Biochemist: This site on glyoxalase from the Rhodococcus erythropolis group mixes aromatic and aliphatic side chains with charged ones. How does a small helical binder cover the greasy parts without stranding a polar group away from water?

The target sequence is: MAFDISALNPKQQEVVAFWQGYNVPGEWRLGATDERGATEVFMKGDGFEWSILIEPNGEMATQERRDGGEWETGIEI

The starting design, an 87-residue minibinder, is: QRSLETWIKIVEELRKSGKVSTKELRKLDAALKYIMIVEGMLIYAKRKLEEGNEKAEEAIAELEEELEDGEEELEELIEEVEEEAAQ

Predicted starting complex, target first:
């Protein structure tokens, strides 16, 4: 699926471009940009879900869950 | 230490074998994808450190620990799946 990154600032676009080039197999989807400028990128597979929150300054925070379980706070960079 | 490419190949061979249940394949896929995501974040963080972002150093250490933990989990799952398939 094509990502429409026009709402993202250059630092955020760099993060999205990184993930597109790294190309982890799965169902990738770009989420909406919220009022504070943060945007989510989702990756879904059978039995797992990832959410990568991209901050306006380009920092990332992840959450993941397996088999529909509880969301677990992951890693921030 | 095994490379990500090796992990991918092992899981794919198990999938193609036809001896692994759909439930076990989901567990393997989830563990593998976790490792792939962590490795991606690690690559990105190392680039930021090389660019002078000193905050990336703590993230790299955390990511390396998570990678080791994820690899241990995947290895344990593979062993369990292979044992069950042999029964």
């Amino acid at each position: 699926m094509a990502f429409d990154i026009s709402a993202l600032n250059p630092k955020q676009q760099e993060v999205v471009a990184f993930w597109q080039g790294y190309n982890v197999p799965g169902e990738w989807r770009l989420g909406a940009t919220d009022e504070r400028g943060a945007t989510e990128v989702f990756m879904k597979g059978d039995g797992f879900e990832w959410s990568i929150l991209i901050e306006p300054n380009g920092e990332m925070a992840t959450q993941e869950r397996r088999d529909g379980g509880e969301w677990e706070t992951g890693i921030e960079i | 230490q095994r490379s990500l490419e090796t992990w991918i190949k092992i899981v794919e061979e198990l999938r193609k074998s036809g001896k692994v249940s759909t439930k076990e394949l989901r567990k393997l896929d989830a563990a593998l994808k976790y490792i792939m995501i962590v490795e991606g974040m690690l690559i990105y963080a190392k680039r930021k450190l090389e660019e002078g972002n000193e905050k990336a150093e703590e993230a790299i250490a955390e990511l390396e620990e998570e990678l080791e933990d994820g690899e241990e989990e995947l290895e344990e799952l593979i062993e369990e799946v292979e044992e069950e398939a042999a029964q």

Structural biologist: It lays its second helix along the site, with some contact from the third. All structures and binding outcomes here are predictions from modeled complexes, not measurements. Edits always refer to the binder, and each mutant is built on and compared with the current lead, initially the starting design.

Biochemist: What happens with Ala30→Glu + Gly40→Ser + Ala59→Asp?

Structural biologist: Together they are expected to hurt badly. On the second helix, Ala30 rests on target Phe48 and Gly40 makes a backbone hydrogen bond to target Tyr22; on the third, Ala59 meets target Ile77. The mutant has no reliable modeled placement. Larger, polar groups may not fit these hydrophobic spots, but no single edit can be blamed.

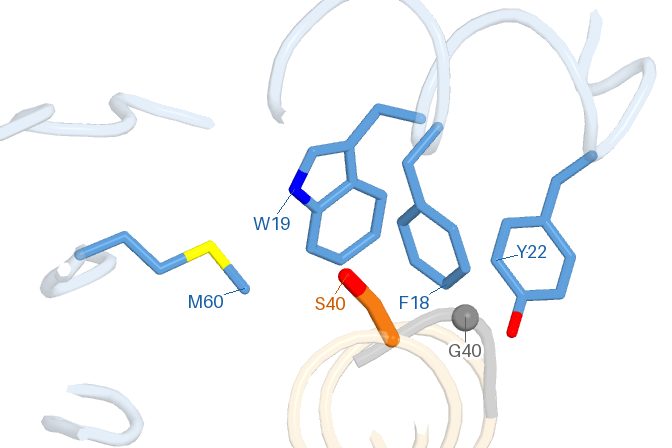
Gly40→Ser near target Phe18, Trp19, Tyr22 and Met60, with the old side chain gray, the new one orange and target residues blue. In every panel, a dashed line is a polar contact in that particular model; the text counts only contacts that most of the models share.

Biochemist: And Glu73→Arg, on the third helix?

Structural biologist: It underperforms in silico. Glu73 forms a salt bridge with target Arg66, whereas arginine finds no lasting partner. Reversing the charge removes an attraction, which probably explains the loss.

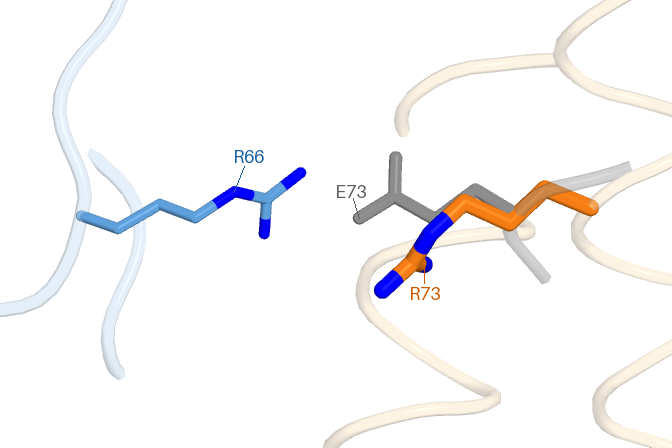
Glu73→Arg with target Arg66.

Biochemist: What about Glu62→Met, on the same helix?

Structural biologist: That is expected to hurt. The glutamate only grazes target Ile75, and methionine merely brushes Gly74 and Ile75. Binder Lys33 also loses its packing on target Pro25, though these contacts offer no clear explanation.

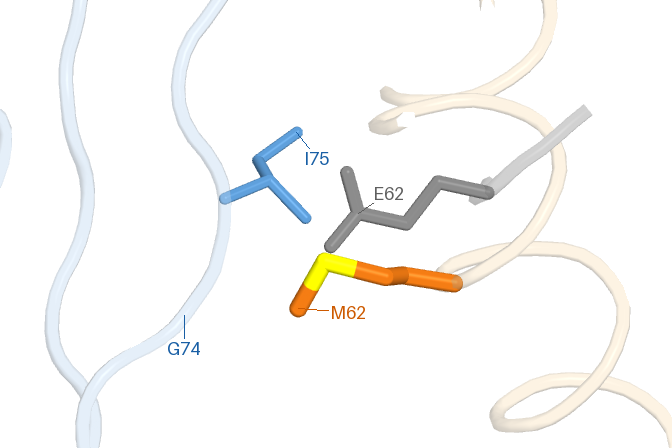
Glu62→Met beside target Gly74 and Ile75.

Biochemist: How does Asp29→Ser fare, on the second helix?

Structural biologist: It outperforms in silico and becomes the current lead. The aspartate has no stable contact, while serine hydrogen-bonds to the backbone of target Asp46. A small, neutral hydrogen-bond donor plausibly suits this acidic loop better than another carboxylate. Binder Lys33 also trades packing on target Val24 and Pro25 for a hydrogen bond to the Pro25 backbone.

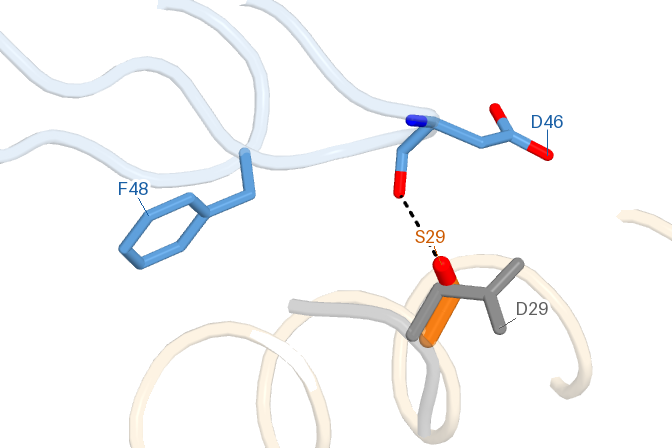
Asp29→Ser near target Asp46 and Phe48.

Biochemist: What does Glu73→Phe do?

Structural biologist: This mutant underperforms by a wide margin in silico. The salt bridge to target Arg66 disappears, and the ring makes no steady contact in return. Binder Lys33 gains packing on target Gly45, but Ser29 loses its hydrogen bond and Ala30 leaves target Arg66. As with arginine, the missing carboxylate is a likely cause.

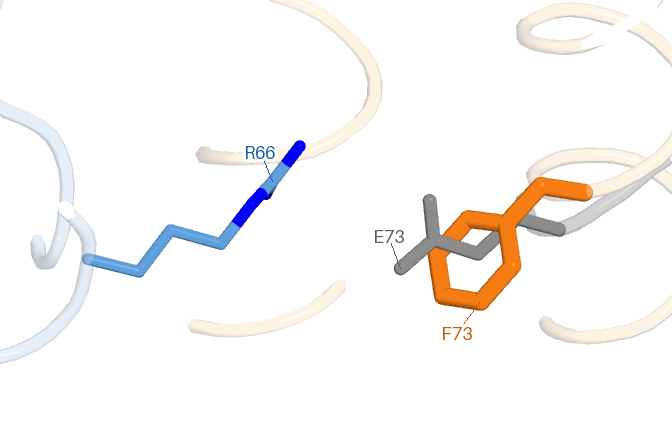
Glu73→Phe with target Arg66.

Biochemist: And Tyr44→Trp, on the second helix?

Structural biologist: It is expected to help, and joins Ser29 in the current lead. Tyrosine packs against target Phe18, Met60 and Ile77. Tryptophan keeps those and reaches Glu14 and Val15, so the larger ring seems to cover this mostly hydrophobic patch more fully. Binder Lys33 picks up target Met43, although binder Glu51 now sits near the like-charged target Glu14.

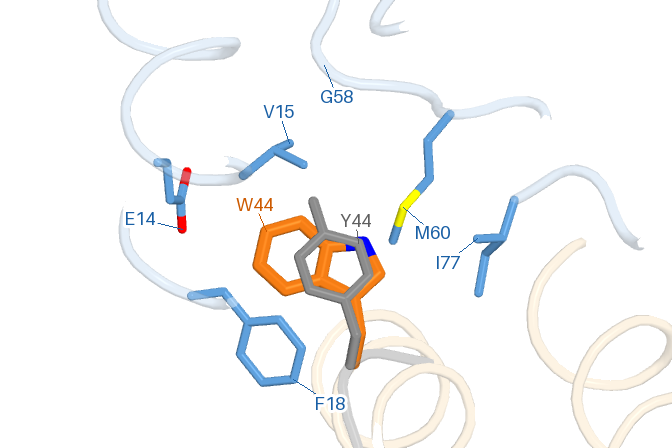
Tyr44→Trp among target Glu14, Val15, Phe18, Met60 and Ile77.

Biochemist: What comes of Met41→Gln, about a turn back?

Structural biologist: Predicted binding is essentially unchanged, so methionine stays. Both side chains lie against target Trp19, and binder Ala30 gains contact with target Gly47. Glutamine is similar in length, which may let it occupy the same space despite its polar tip.

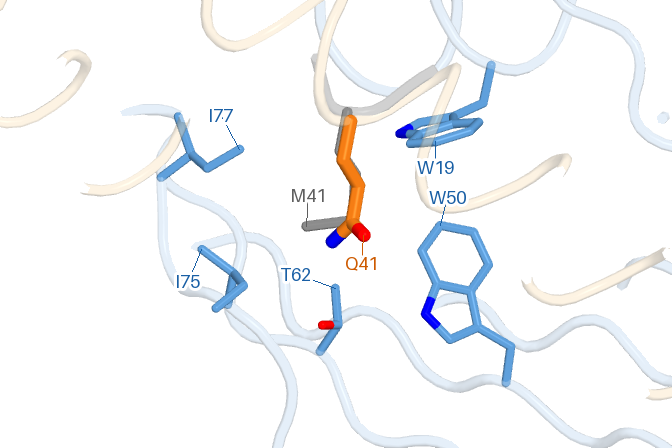
Met41→Gln near target Trp19, Trp50, Thr62, Ile75 and Ile77.

Biochemist: Take Gly40→Val + Arg47→Leu + Glu73→Pro.

Structural biologist: The combination is expected to hurt severely. Val40 touches target Phe18, Trp19 and Tyr22 but lacks glycine's backbone hydrogen bond to Tyr22. Leu47, further along that helix, packs on Phe18, which arginine only skims. Pro73 gives up the bridge to target Arg66 and may distort its own helix. Binder Lys48 reaches target Ile77, but Arg26 leaves target Asp46, and Ala30 and Tyr34 leave target Phe48. The added hydrophobic contact evidently fails to compensate, though the edits can't be separated.

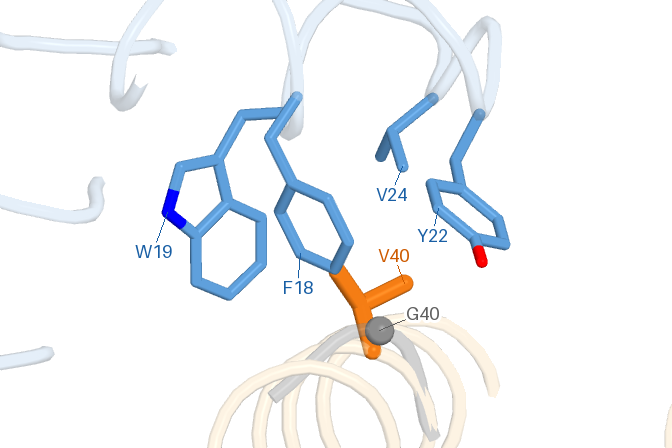
Gly40→Val against target Phe18, Trp19, Tyr22 and Val24.

Biochemist: And Ala31→Leu + Arg47→Lys + Glu73→Asn?

Structural biologist: In silico, that mutant underperforms. Position 31, on the second helix, scarcely reaches target Arg66 with either side chain. Lys47 gains a salt bridge to target Glu14, but Asn73 loses the one to Arg66, and binder Arg26 stops packing on target Asp46. The result fits the other replacements of Glu73 without isolating that edit.

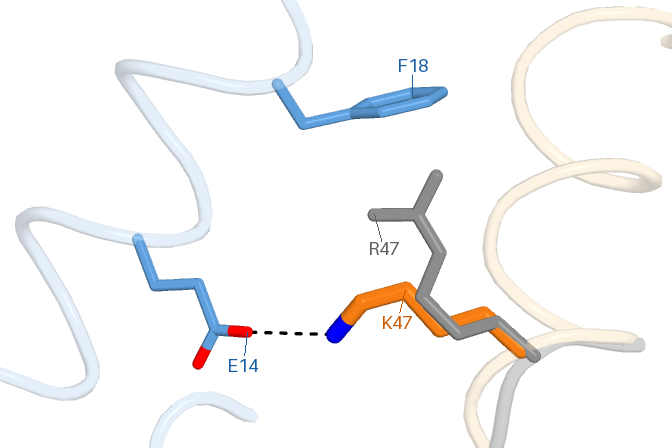
Arg47→Lys near target Glu14 and Phe18.

Biochemist: What about Glu39→Gln, on the second helix?

Structural biologist: It makes no appreciable difference in silico and isn't kept. Acid and amide alike just brush target Tyr22, so this charge appears to matter little.

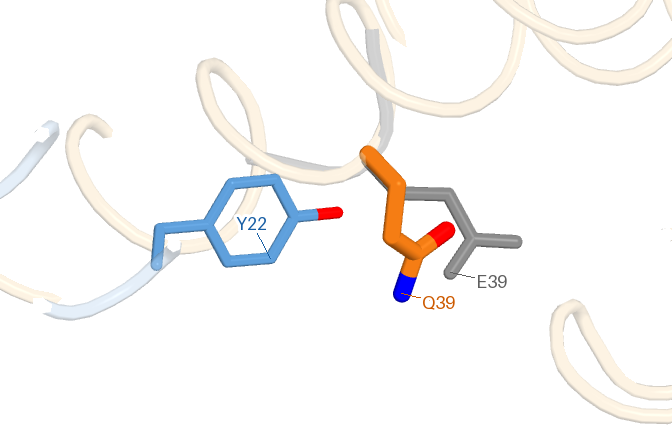
Glu39→Gln beside target Tyr22.

Biochemist: How does Lys33→Leu + Tyr34→Arg + Met41→Gln do?

Structural biologist: It outperforms the current lead in silico, and all three second-helix edits carry forward. Leu33 keeps lysine's packing on target Pro25, Gly45 and Phe48, giving up Val24, Met43 and the hydrogen bond to Pro25. Arg34 keeps tyrosine's contacts with target Phe48 and Glu64 and adds a salt bridge to Glu64, despite the like charge of target Arg66 nearby. Gln41 now meets target Trp50 and Ile77 as well as Trp19. Binder Ser29 settles against target Asp46, and Ala30 shifts from Phe48 to Gly47.

Leucine may spare the cost of burying a charge, while arginine complements an acid. Glutamine alone was neutral, which points toward the other two, but the gain belongs to the set.

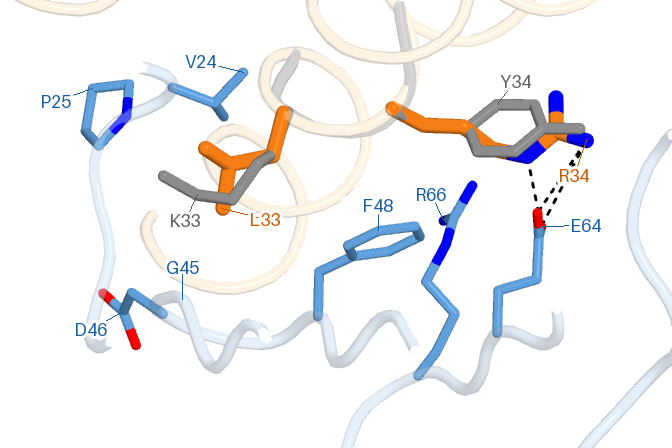
Lys33→Leu + Tyr34→Arg near target Pro25, Gly45, Phe48, Glu64 and Arg66.

Biochemist: What of Ala30→Ile?

Structural biologist: The edit is expected to hurt. Alanine touches target Gly47, and isoleucine adds Phe48 and Arg66. New contacts appear elsewhere too, including a salt bridge from binder Arg26 to target Asp46 and a hydrogen bond from binder Gln41 to target Thr62. Yet Ser29 loses its hold on Asp46, and Leu33 leaves target Pro25. The branched side chain may push its neighbors out of position.

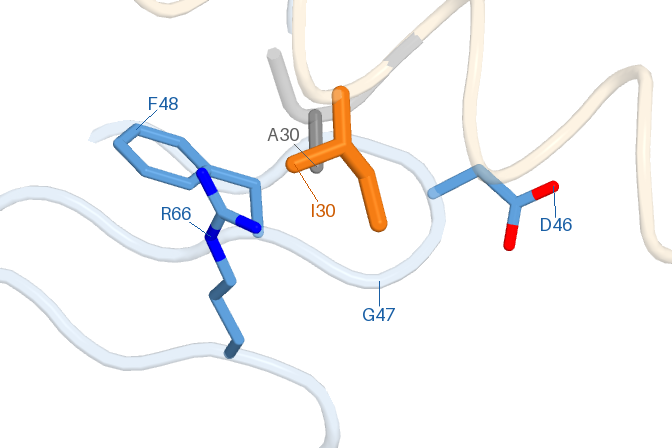
Ala30→Ile near target Asp46, Gly47, Phe48 and Arg66.

Biochemist: And Glu39→Pro + Ala45→Leu + Glu51→Met, all on the second helix?

Structural biologist: That mutant underperforms heavily in silico. Pro39 still only grazes target Tyr22. Leu45 adds target Ile75 to alanine's contact with Ile77, and Met51 removes the like-charge pairing with target Glu14 without finding a partner. Binder Lys48 gains target Ile77 and a salt bridge to target Glu59. However, Met36 and Gly40 lose their backbone hydrogen bonds to Tyr22, and Gln41 leaves target Trp50. A mid-helix proline could distort that stretch, though its effect isn't isolated.

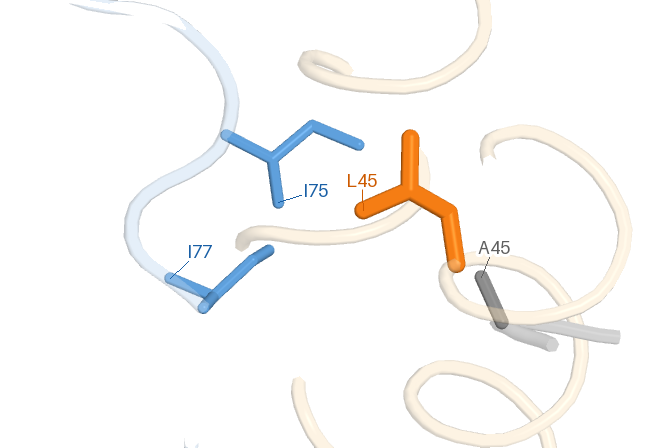
Ala45→Leu beside target Ile75 and Ile77.

Biochemist: What does Glu62→Met do in the current lead?

Structural biologist: Here it is expected neither to help nor to hurt, and glutamate stays. Methionine now packs on target Ile75, which glutamate hardly reaches. It underperformed in the starting design, so its effect seems to depend on the background, with no predicted gain in either.

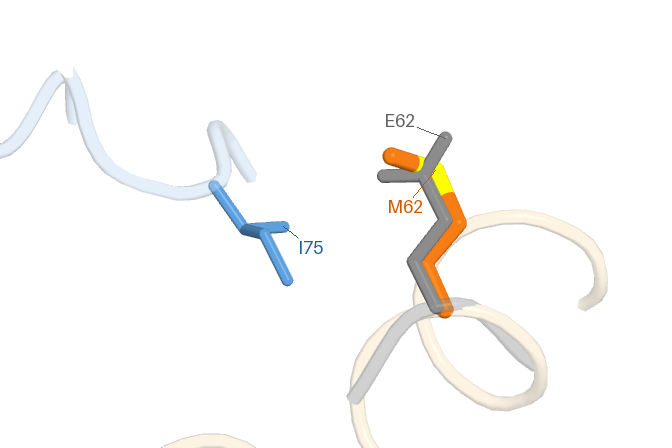
Glu62→Met with target Ile75.

Biochemist: How about Ile43→Val, on the second helix?

Structural biologist: It underperforms in silico. Isoleucine spans target Phe18 and Tyr22, while valine reaches only Phe18. Binder Met36 also loses its backbone hydrogen bond to Tyr22, and Ile37 loses target Val24. Isoleucine's extra carbon probably helps seat the helix against both rings.

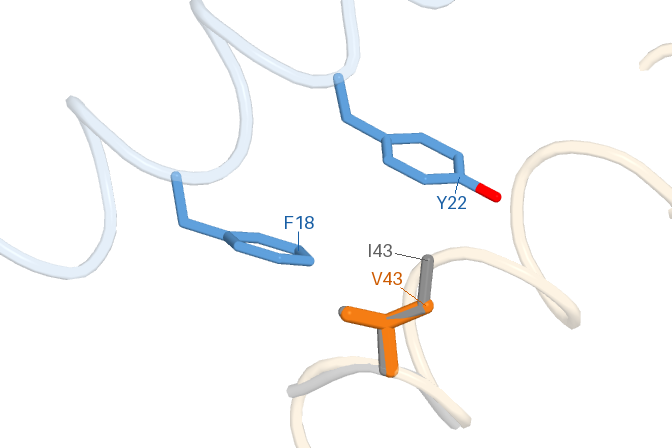
Ile43→Val near target Phe18 and Tyr22.

Biochemist: And Ala30→Gly?

Structural biologist: The prediction is about level, so alanine remains. Packing on target Gly47 gives way to a hydrogen bond between the backbones of Gly30 and target Asp46. Binder Leu33 gains contact with Asp46 as Arg26 loses it. Set beside isoleucine, this suggests the position suits small residues.

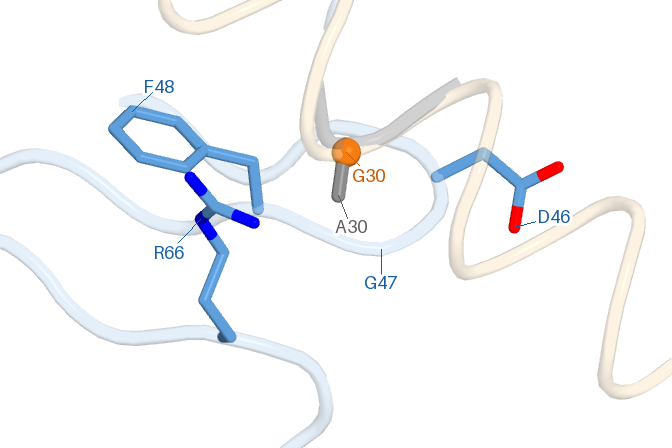
Ala30→Gly near target Asp46, Gly47, Phe48 and Arg66.

Biochemist: What about Glu39→Gln in this background?

Structural biologist: Again the outcome is neutral in silico, and the edit is dropped. Neither side chain makes more than glancing contact with target Tyr22.

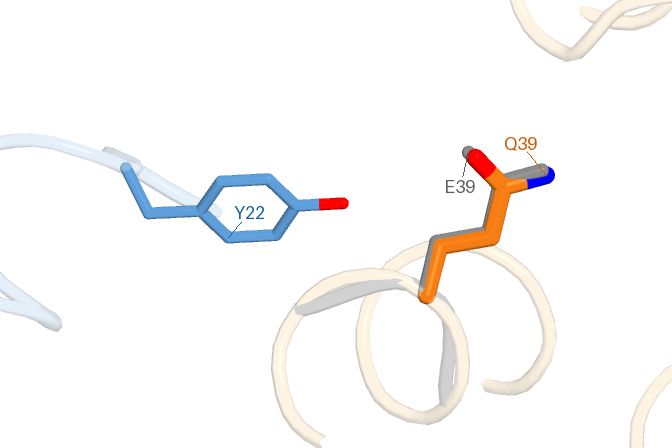
Glu39→Gln next to target Tyr22.

Biochemist: Which design comes out best overall?

Structural biologist: The one carrying Asp29→Ser + Lys33→Leu + Tyr34→Arg + Met41→Gln + Tyr44→Trp. It far outperforms the starting design in silico, with a confidently predicted interface.

Its sequence is: QRSLETWIKIVEELRKSGKVSTKELRKLSAALLRIMIVEGQLIWAKRKLEEGNEKAEEAIAELEEELEDGEEELEELIEEVEEEAAQ

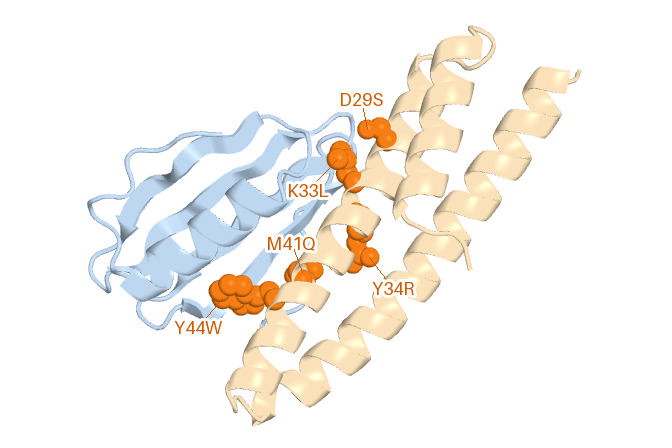
The whole final complex, with the target pale blue, the binder pale orange and the side chains that differ from the start as orange spheres.

Biochemist: So what does this target want from a binder?

Structural biologist: The predictions favor a second helix that lies close against the hydrophobic surface. That means tryptophan at 44 over target Val15, Phe18, Met60 and Ile77, and isoleucine at 43 across Phe18 and Tyr22. Binder Met36 and Gly40 supply backbone hydrogen bonds to Tyr22, Ile37 covers target Val24, Phe48 and Trp50, and either methionine or glutamine serves at 41 against target Trp19.

Toward the edge, they favor serine at 29 for the backbone of target Asp46, a small residue at 30, and glutamate at 73 for target Arg66. Leucine at 33 by target Phe48 and arginine at 34 by target Glu64 are supported as part of a set with Gln41.

They argue against replacing Glu73, adding bulk at 30 or shortening Ile43. Helical prolines and larger residues at 40 are suspect too, though seen only in combinations. Edits at the peripheral positions 39 and 62 bring no predicted gain, and extra contacts tend not to pay when they displace existing hydrogen bonds and salt bridges.